The target was a plasmid stabilization system protein from *Flavobacterium*, and the binder was an antibody Fv, with heavy chain H: and light chain L:.

Target sequence: MKKKHRLIITAQAEINISDAFEYYEYNQPHVGEYFLSVLEKCFLSIETNPEIYKIAFSNFRQAKVPKFPFVVIYKVELNEIIVAKVFHTYRNPIKKIK

Starting binder, the first parent: VH: EVQLVESGGGLVQPGGSLRLSCVASGLTLDDYTMSWVRQAPGKGLEWVSAISGDDGSTYYSDSVKGRFTISRDSSMNTLYLQMDSLRVEDTAVYFCAREGILVDEESNVVSYVLDYWGQGTLVTVSS VL: QSVVTQPPSVSAAPGQKVTISCSGGSFRSGGTDLSWYQQLPGTAPKLLIYDNSFRPSGIPDRFSGSKSGTSATLDITGLQTGDEADYYCGTLPFDSPDVVFGGGTKLTVL

This is the structural model for those sequences.
């Protein structure tokens, strides 16, 4: 059995998630809750198979959030998965390291 | 060295059209979100439009939506801004800018910024 | 675009410190990604600060930034005549791919 990494959400990513929730919930009740449920499944998928998504830049990987125009930016270290950002796909991550 | 060079500015009457170009070197435009940012004389910076490096989706500020069209030509590595139905308030220096990613590995900081800018091209809309 | 407020001008003597503020009701929508840009007279803007307080390579540590809630500051210490420029904060709104800029602050070094 593969050892699971501990998933850690940075302070920045926590703020990103809170902002997204409030945006959707303000526009229509329960949409923010749905976003959180989809995002939680996305995090579970990353925890289950941390390297399923390719490296986008530096050592960070990019996972698309299903049904929502968001991406999760994360990296995999020895015993940890670090979620550094959750934000709108309008931002195009650099696919090559400078 | 990354360079962005705008051209195509000039004097045009209200209701007229212009097409701005931004030629890039030292980067492949398709890999980055690219923006147009304008600055009216004596005024601040105003974001105008962007084209996503992820899927080529285009985005516009409310002030130009329906009148301006952003596009790019991959073979020429050139970004365009087609400006139609120009108004006096569109008078500005127009910059093209690249959205880059800055990373601080120690702090796990990932930030999207406009890290390279052209020098701008002046558009004057007047009778 | 969201409204981001900066004082229109600040001034101080060479060697002194200035603080340039940036505030906006929409900072929550863009997260905490706040950047500062310097625009020297007749030139394009240049990035000074990213993610509230981080400096890109080549930016001296006499430029520093901080953010708390919906307010942010750029501090410039040891003012030099070459610091005379316009300074813009920029934020990433939640619902747009743009960078929303403050109105800009003209720094005069007297």
């Amino acid at each position: 059995m593969k050892k699971k990494h501990r998933l850690i959400i940075t302070a920045q990513a926590e703020i990103n998630i809170s902002d997204a929730f409030e945006y959707y919930e303000y526009n229509q009740p329960h949409v923010g809750e749905y976003f959180l449920s989809v995002l939680e499944k996305c995090f579970l998928s990353i925890e289950t198979n941390p390297e399923i998504y390719k490296i986008a830049f530096s050592n960070f990987r990019q996972a698309k959030v299903p049904k929502f125009p968001f991406v999760v930016i994360y990296k995999v270290e020895l015993n940890e998965i670090i979620v550094a950002k959750v934000f709108h796909t309008y931002r195009n991550p650099i696919k090559k390291i400078k | 060295e990354v360079q962005l060079v705008e051209s195509g500015g000039g004097l045009v009457q209200p209701g007229g059209s212009l097409r701005l170009s931004c030629v890039a070197s030292g980067l492949t435009l398709d890999d980055y979100t690219m923006s147009w940012v304008r600055q009216a004389p004596g005024k601040g910076l105003e974001w105008v439009s962007a084209i996503s490096g992820d899927d080529g989706s285009t985005y516009y500020s409310d002030s130009v939506k329906g009148r301006f069209t952003i596009s790019r030509d991959s073979s020429m590595n050139t970004l365009y801004l087609q400006m139609d139905s120009l108004r006096v308030e569109d008078t500005a220096v127009y910059f093209c800018a690249r959205e880059g990613i800055l990373v601080d590995e120690e702090s796990n900081v990932v930030s999207y910024v406009l890290d390279y800018w052209g020098q701008g091209t002046l558009v004057t809309v007047s009778s | 675009q969201s409204v981001v407020t900066q004082p229109p001008s600040v001034s101080a003597a060479p060697g002194q410190k200035v603080t340039i503020s940036c505030s906006g009701g929409s900072f929550r929508s863009g997260g905490t990604d706040l950047s500062w840009y310097q625009q020297l007279p007749g030139t394009a803007p240049k990035l000074l600060i990213y993610d509230n307080s981080f400096r890109p390579s080549g930016i001296p540590d006499r430029f520093s930034g901080s953010k708390s809630g919906t307010s942010a500051t750029l501090d410039i210490t040891g003012l030099q005549t070459g610091d005379e420029a316009d300074y813009y904060c920029g934020t990433l709104p939640f619902d747009s791919p743009d960078v929303v800029f403050g109105g800009g602050t003209k720094l005069t070094v007297l």

Residues are numbered sequentially along each chain. Nothing here was measured in a laboratory: the structures are computed, and every effect was judged from a structure prediction model's own score for the interface.

## Mutant 1: H:N108W, L:D33Q, L:P97G

Introduced into the parent, H:N108W, L:D33Q and L:P97G together produced a large predicted loss in binding to the target. In the parent, H:Asn108 (CDR-H3) hydrogen-bonded to target Lys75 and lay against Ile82, L:Asp33 (CDR-L1) formed a salt bridge with Lys85, and L:Pro97 (CDR-L3) rested on Tyr90. The mutant could not be placed reliably, so its contacts cannot be read. One plausible factor was the loss of negative charge opposite Lys85, since Gln is neutral. The parent was kept.

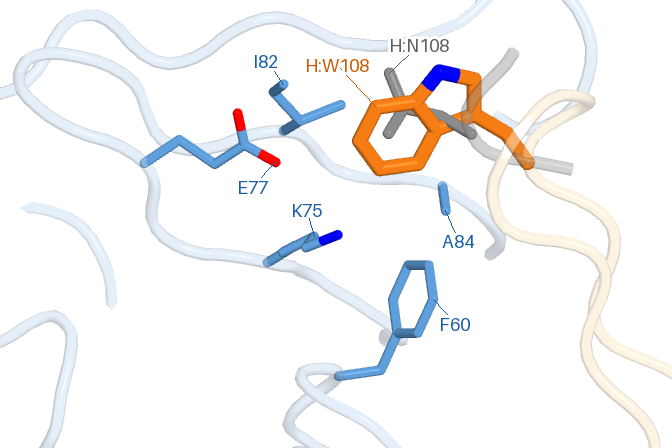
H:N108W, with the old side chain in gray, the new one in orange and target residues Phe60, Lys75, Glu77, Ile82 and Ala84 in blue. Throughout, dashed lines are the polar contacts of just the one model drawn; only those that persist from model to model count as bonds in the text.

## Mutant 2: H:D31E, H:Y59F, L:D95Y

The interface with the target after H:D31E, H:Y59F and L:D95Y was predicted to be about as stable as before, and the parent was retained. H:Asp31 (CDR-H1) had paired with target Lys96; H:Glu31 only grazed Pro93, Ile94 and Lys95. H:Phe59 (CDR-H2) still lay against Tyr90, as H:Tyr59 had, which suggests that the aromatic ring mattered more there than the hydroxyl. L:Tyr95 (CDR-L3) kept the parent Asp's contact with Tyr23.

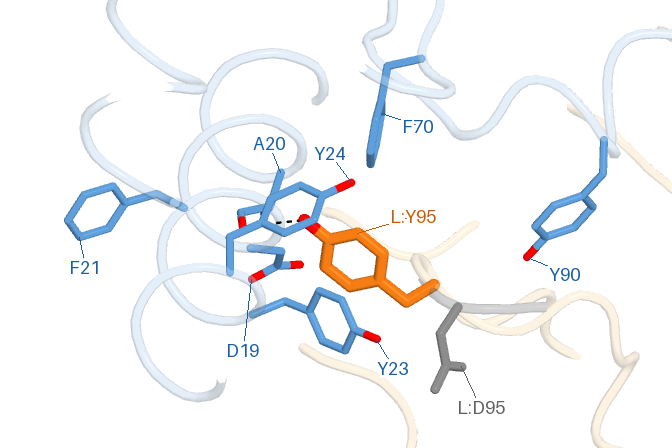
L:D95Y beside target residues Asp19, Ala20, Tyr23, Phe70 and Tyr90.

## Mutant 3: H:G53N, H:Y112F, L:S96G

For this binder, H:G53N, H:Y112F and L:S96G were predicted to be binding-neutral as a set, so none was carried forward. The side chain of H:Asn53 (CDR-H2) gained a hydrogen bond to the backbone of target Asn92, which H:Gly53 had only brushed. H:Phe112 (CDR-H3) held on to Lys85, Phe87 and Arg91 but lost Pro93. L:Gly96 (CDR-L3) kept the backbone hydrogen bond to Arg91, as expected of a contact that needs no side chain.

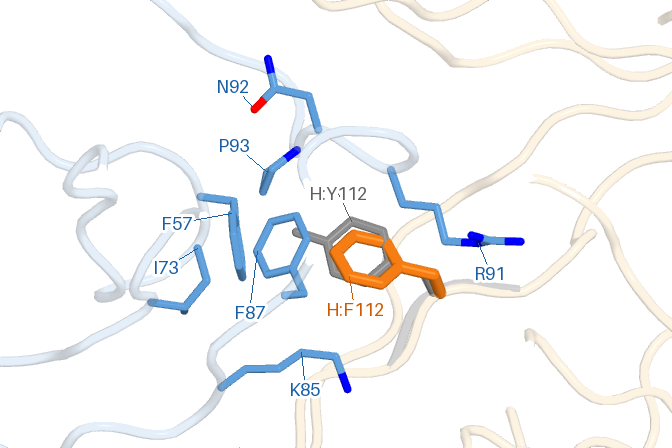
H:Y112F beside target residues Phe57, Lys85, Phe87, Arg91 and Pro93.

## Mutant 4: H:Y112G, L:F27W, L:P97K

Per the model, H:Y112G, L:F27W and L:P97K together probably lowered affinity for the target by a wide margin, and the parent stayed in place. H:Tyr112 had covered target Lys85, Phe87, Arg91 and Pro93; Gly offers no side chain to do so, a likely contributor to the loss. L:Pro97 had rested on Tyr90, whereas L:Phe27 (CDR-L1) had no steady contact to lose. The mutant had no dependable placement, so the three effects cannot be separated.

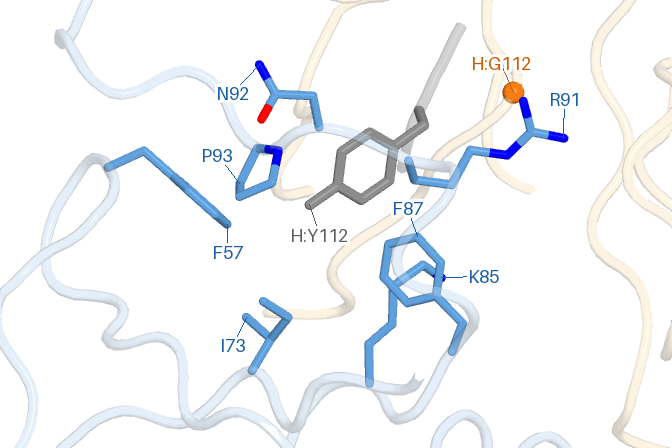
H:Y112G, laid onto the parent's pose, near target residues Phe57, Lys85, Phe87, Arg91 and Pro93.

## Mutant 5: L:T32L, L:D95I, L:V99Y

Introduced into the parent, L:T32L, L:D95I and L:V99Y produced no net predicted change in binding to the target, and the parent was kept. L:Leu32 (CDR-L1) lost the Thr's contact with target Ile15. L:Ile95 kept Tyr23 and added Phe70 and His88, consistent with a nonpolar side chain suiting that patch. L:Tyr99 (CDR-L3) merely grazed Arg91. Meanwhile the backbone hydrogen bonds from L:Ser96 and L:Asp98 to Arg91 disappeared, which may have offset the new packing.

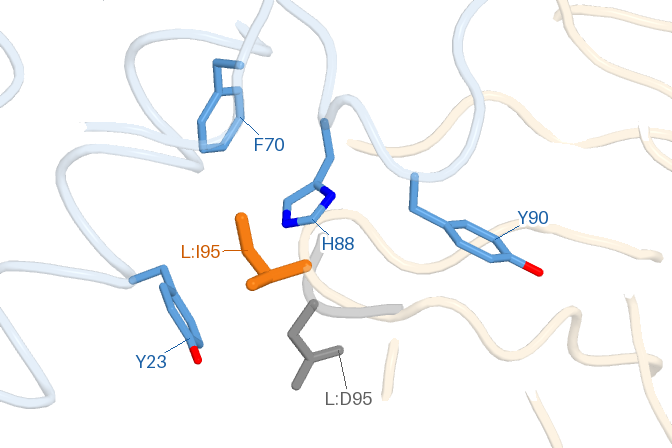
L:D95I beside target residues Tyr23, Phe70, His88 and Tyr90.

## Mutant 6: H:G53L, H:I101L, L:D51Y

The interface with the target after H:G53L, H:I101L and L:D51Y was predicted to be about as stable as before, leaving the parent unchanged. H:Leu53 made only slight contact with target Asn92 and Ile94. H:Leu101 (CDR-H3) kept the Ile's packing on Phe57 and Pro93 but gave up Ile94. L:Tyr51 (CDR-L2) settled on Gln12, which L:Asp51 had only skimmed. Swapping Ile for Leu preserved nonpolar character, which probably explains why so much of that contact survived.

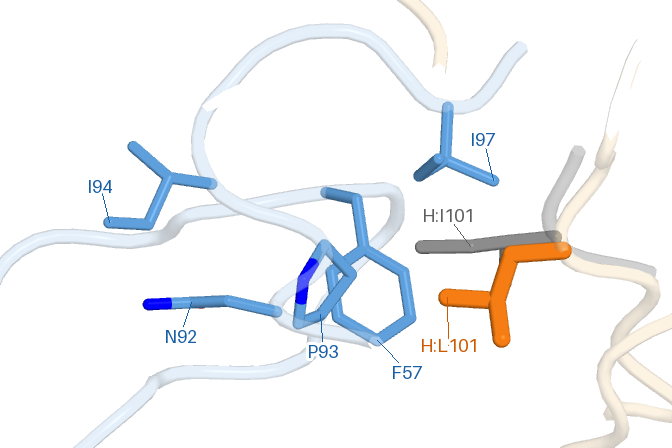
H:I101L beside target residues Phe57, Asn92, Pro93 and Ile94.

## Mutant 7: H:Y112H, H:D115S, L:L92Y

For this binder, H:Y112H, H:D115S and L:L92Y were predicted to be binding-neutral together, and the parent was not replaced. H:His112 retained target Phe87 and Arg91 but lost Lys85 and Pro93. Position H:115 (CDR-H3) had no steady contact either way. L:Tyr92 (CDR-L3) covered Arg91 just as L:Leu92 had. His is still aromatic, which may be why part of the H:112 contact persisted.

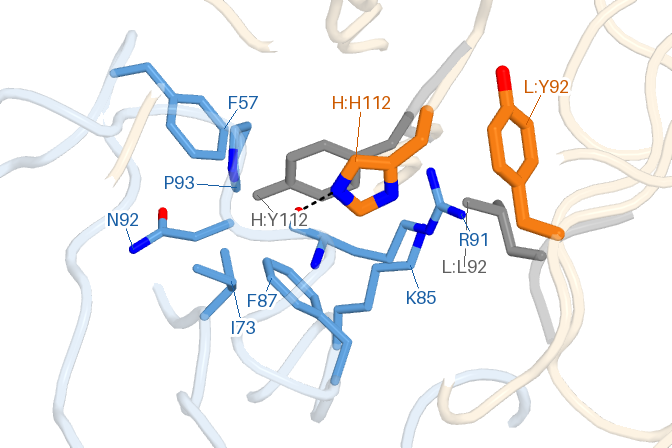
H:Y112H and L:L92Y beside target residues Lys85, Phe87, Arg91 and Pro93.

## Mutant 8: H:D54E, H:Y59F, L:L92F

Per the model, H:D54E, H:Y59F and L:L92F together probably boosted affinity for the target, and this mutant became the new parent. H:Glu54 (CDR-H2) still lay against target Asn92, but now hydrogen-bonded to it through its side chain, where H:Asp54 had used its backbone; the longer side chain may have helped. H:Phe59 stayed on Tyr90 and L:Phe92 on Arg91. Nearby, the backbones of H:Asp31 and H:Thr33 (CDR-H1) gained hydrogen bonds to those of Lys95 and Pro93. The gain belongs to the set.

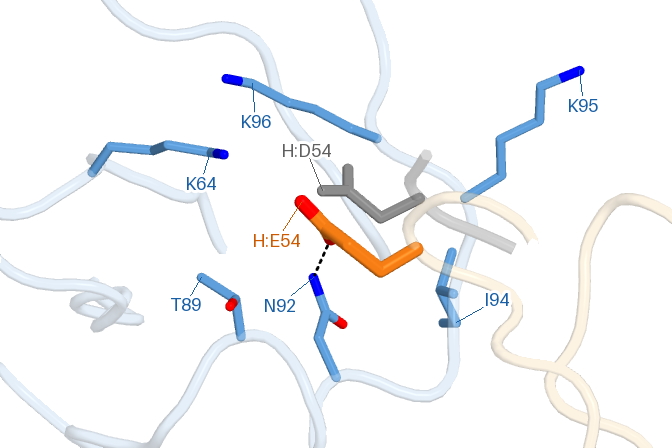
H:D54E beside target residues Thr89, Asn92, Lys95 and Lys96.

## Mutant 9: H:G53I, H:V110D, H:Y112W

Introduced into the parent, H:G53I, H:V110D and H:Y112W produced a large predicted loss in binding to the target, so the parent remained. H:Gly53 had shared a backbone hydrogen bond with target Lys95, H:Val110 (CDR-H3) had packed among Phe57, Phe60 and Lys85, and H:Tyr112 had covered Lys85, Phe87, Arg91 and Pro93. No reliable placement emerged for the mutant. Asp's charge was probably a poor match for the two Phe residues, though its share of the loss is unknown.

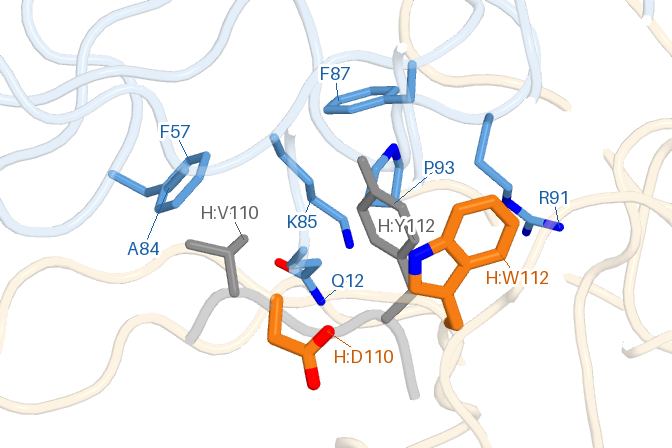
H:V110D and H:Y112W, laid onto the parent's pose, near target residues Phe57, Lys85, Phe87, Arg91 and Pro93.

## Mutant 10: H:E105W, L:R28W, L:D95T

The interface with the target after H:E105W, L:R28W and L:D95T was predicted to be less stable, and the parent was kept. H:Glu105 (CDR-H3) had hydrogen-bonded to target Ser58 and formed a salt bridge with Lys75. H:Trp105 packed on Asn59, Phe60 and Lys75, but being uncharged it could not replace that salt bridge, a likely cost. L:Trp28 (CDR-L1) lost the Arg's light touches on Asp19, Glu22 and Tyr23. L:Thr95 moved from His88 to Tyr23.

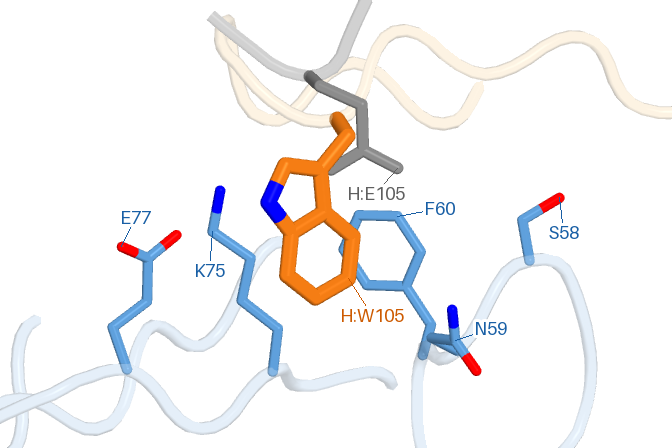
H:E105W beside target residues Ser58, Asn59, Phe60, Lys75 and Glu77.

## Mutant 11: L:D33G, L:F92I, L:F94R

For this binder, L:D33G, L:F92I and L:F94R together were predicted to hinder binding severely, and none was adopted. L:Gly33 lost the salt bridge with target Lys85. L:Ile92 still rested on Arg91. L:Phe94 (CDR-L3) had packed on Asp19, Ala20, Tyr23 and Phe70; L:Arg94 formed a salt bridge with Asp19 but left the other three. The whole binder also shifted on the target. One new charge pair probably did not repay the lost nonpolar packing and the lost Lys85 pair.

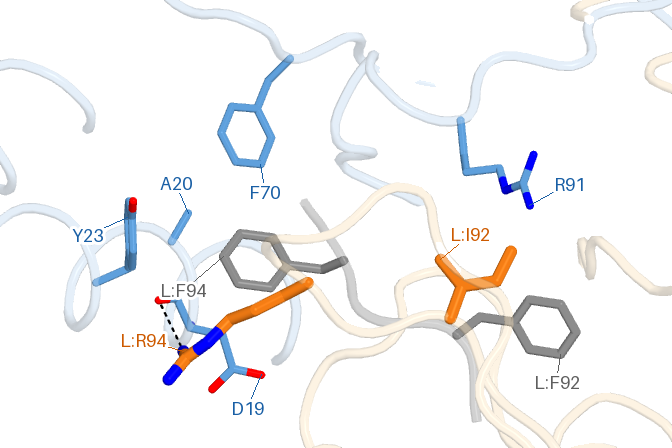
L:F92I and L:F94R beside target residues Asp19, Ala20, Tyr23, Phe70 and Arg91.

## Mutant 12: H:F59Y, H:Y112D, L:R28G

Per the model, H:F59Y, H:Y112D and L:R28G together probably lowered affinity for the target greatly, so the parent held its place. H:F59Y restored the starting residue at a position facing target Tyr90. H:Asp112 brought a negative charge close to Lys85 and Arg91, yet lacked the Tyr's aromatic surface, which may have mattered more. L:Gly28 removed a side chain that had skimmed Asp19, Glu22 and Tyr23. Without a trustworthy placement, the cause cannot be assigned to one replacement.

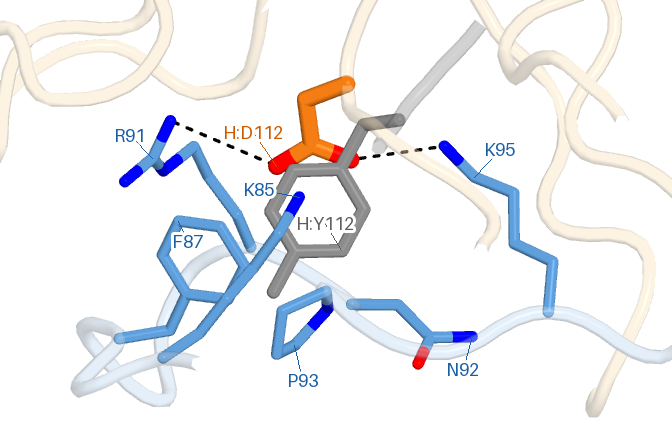
H:Y112D near target residues Lys85, Phe87, Arg91 and Pro93.

## Mutant 13: H:I101T, L:F92I, L:F94P

Introduced into the parent, H:I101T, L:F92I and L:F94P produced a large predicted loss in binding to the target, and the parent was retained. H:Thr101 kept target Phe57 but lost Pro93 and Ile94. L:Ile92 slipped from Arg91 to a faint touch on Phe87. L:Pro94 kept only Tyr23 of the Phe's packing partners, while its backbone hydrogen-bonded to His88. The binder shifted as well. Less nonpolar surface at these positions is the likely common thread.

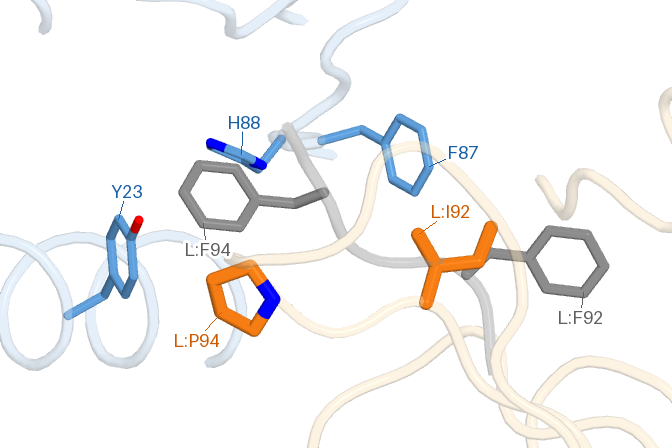
L:F92I and L:F94P near target residues Tyr23, Phe87 and His88, with the parent laid onto the mutant's pose.

## Mutant 14: H:Y32E, L:D95G, L:S96T

The interface with the target after H:Y32E, L:D95G and L:S96T was predicted to be less stable, and the parent was not replaced. H:Tyr32 (CDR-H1) had touched target Pro93 and Ile94 lightly; H:Glu32 only neared Lys95. L:Gly95 lost the Asp's packing on His88, as expected without a side chain. L:Thr96 kept the backbone hydrogen bond to Arg91. The H:Asp31 and H:Thr33 backbone bonds to Lys95 and Pro93 also vanished.

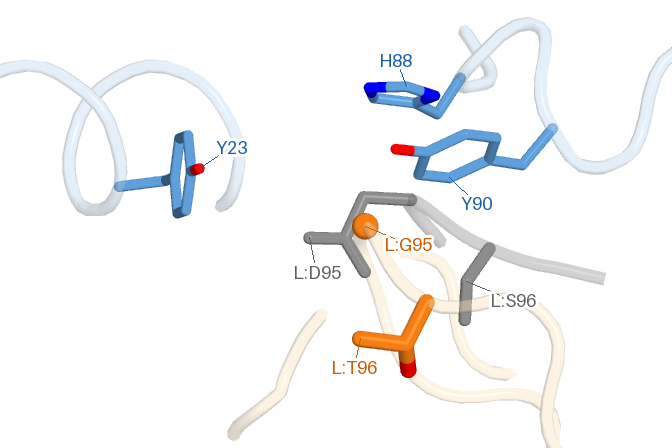
L:D95G and L:S96T beside target residues Tyr23, His88 and Tyr90.

## Mutant 15: H:S52F, H:G53R, L:F94L

For this binder, H:S52F, H:G53R and L:F94L together were predicted to hinder binding severely, leaving the parent in place. On paper the contacts looked rich: H:Phe52 (CDR-H2) packed on target Tyr90, H:Arg53 on Pro93 and Ile94, and L:Leu94 kept Asp19, Tyr23 and Phe70 while losing Ala20. The H:Asp31, H:Gly53 and H:Thr33 backbone bonds were gone, however. H:Arg53 also put positive charge near Lys95 and Lys96, a possible penalty, but the contacts do not fully explain so large a drop.

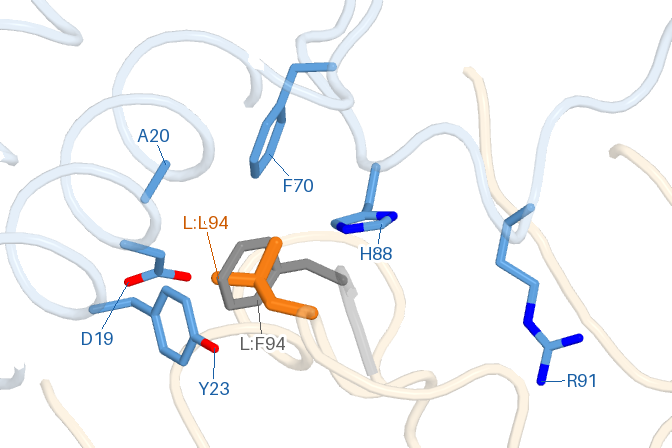
L:F94L beside target residues Asp19, Ala20, Tyr23 and Phe70.

## Mutant 16: H:E99D, H:Y112F, L:D95I

Per the model, H:E99D, H:Y112F and L:D95I together probably boosted affinity for the target, and all three passed into a new parent. H:Asp99 (CDR-H3) lost the Glu's salt bridge with target Arg91, keeping only a light touch. H:Phe112 held all four of the Tyr's partners: Lys85, Phe87, Arg91 and Pro93. L:Ile95 stayed on His88 and added Tyr23, where its nonpolar side chain probably fitted better than a charged one. The H:Thr33 side chain also gained a hydrogen bond to the backbone of Asn92. Which replacement mattered most is unresolved.

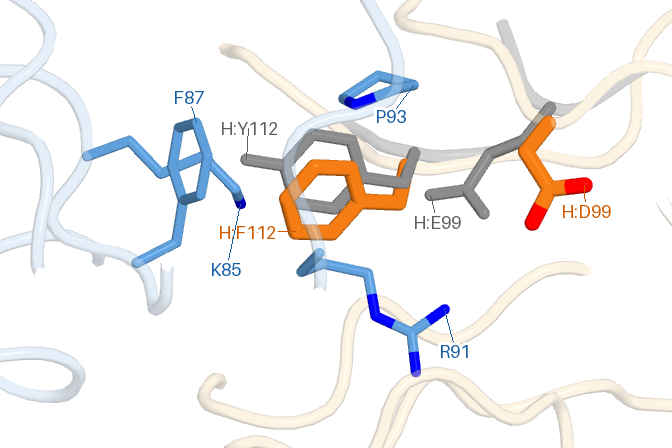
H:E99D and H:Y112F beside target residues Lys85, Phe87, Arg91 and Pro93.

## Mutant 17: L:F94R, L:S96A, L:D98I

Introduced into the parent, L:F94R, L:S96A and L:D98I produced a predicted loss in binding to the target, so the parent stood. L:Arg94 again formed a salt bridge with target Asp19, but abandoned the Phe's packing on Asn16, Ala20 and Phe70, a probable net cost. L:Ala96 lost its backbone hydrogen bond to Arg91, whereas L:Ile98 (CDR-L3) kept the one made by L:Asp98.

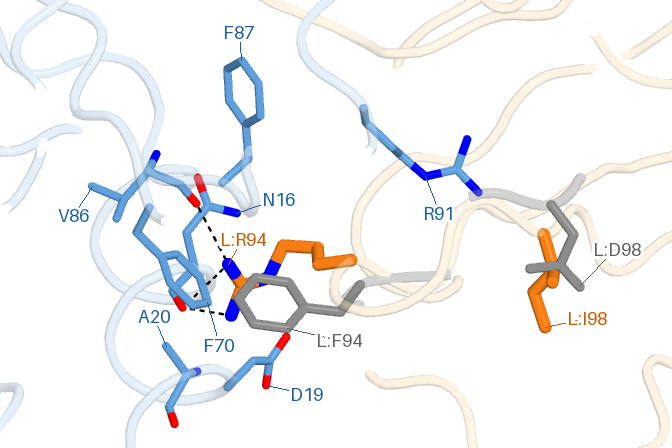
L:F94R and L:D98I beside target residues Asn16, Asp19, Ala20, Phe70 and Arg91.

## The final design

The overall best was the parent formed by mutant 16. It carried H:D54E, H:Y59F, H:E99D, H:Y112F, L:L92F and L:D95I, and was predicted to bind far better than the starting design, with moderate confidence in its interface.

Final binder: VH: EVQLVESGGGLVQPGGSLRLSCVASGLTLDDYTMSWVRQAPGKGLEWVSAISGEDGSTFYSDSVKGRFTISRDSSMNTLYLQMDSLRVEDTAVYFCARDGILVDEESNVVSFVLDYWGQGTLVTVSS VL: QSVVTQPPSVSAAPGQKVTISCSGGSFRSGGTDLSWYQQLPGTAPKLLIYDNSFRPSGIPDRFSGSKSGTSATLDITGLQTGDEADYYCGTFPFISPDVVFGGGTKLTVL

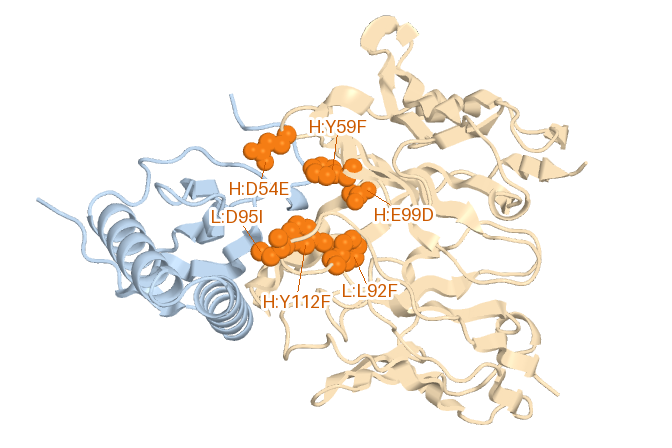
The whole final complex, with the target in pale blue, the binder in pale orange and the side chains that differ from the start as orange spheres.

## What this target wants from a binder

The predictions favored an aromatic side chain at H:112, over target Lys85, Phe87, Arg91 and Pro93. Phe and His were tolerated and Phe was later adopted, while sets containing Gly, Asp or the bulkier Trp fell far behind. They also favored Phe at L:94, against Asn16, Ala20 and Phe70: every set replacing it, with Arg, Pro or Leu, lost. At L:95, facing Tyr23 and His88, Ile did well, Tyr was neutral, and Thr and Gly appeared only in losing sets.

An aromatic residue suited H:59, beside Tyr90, and L:92, beside Arg91. Nonpolar residues suited H:101 and H:110, around Phe57. Negative charge looked worth keeping at L:33 and H:105, opposite Lys85 and Lys75, and Glu at H:54 suited Asn92. The H:99 salt bridge seemed dispensable in the company it was lost in. L:97 was best left as Pro.

The predictions advised against trading nonpolar packing for a lone charge pair, and against Arg or Ile at H:53, where Asn and Leu were neutral. Because replacements always came in threes, these remain leanings, not isolated effects.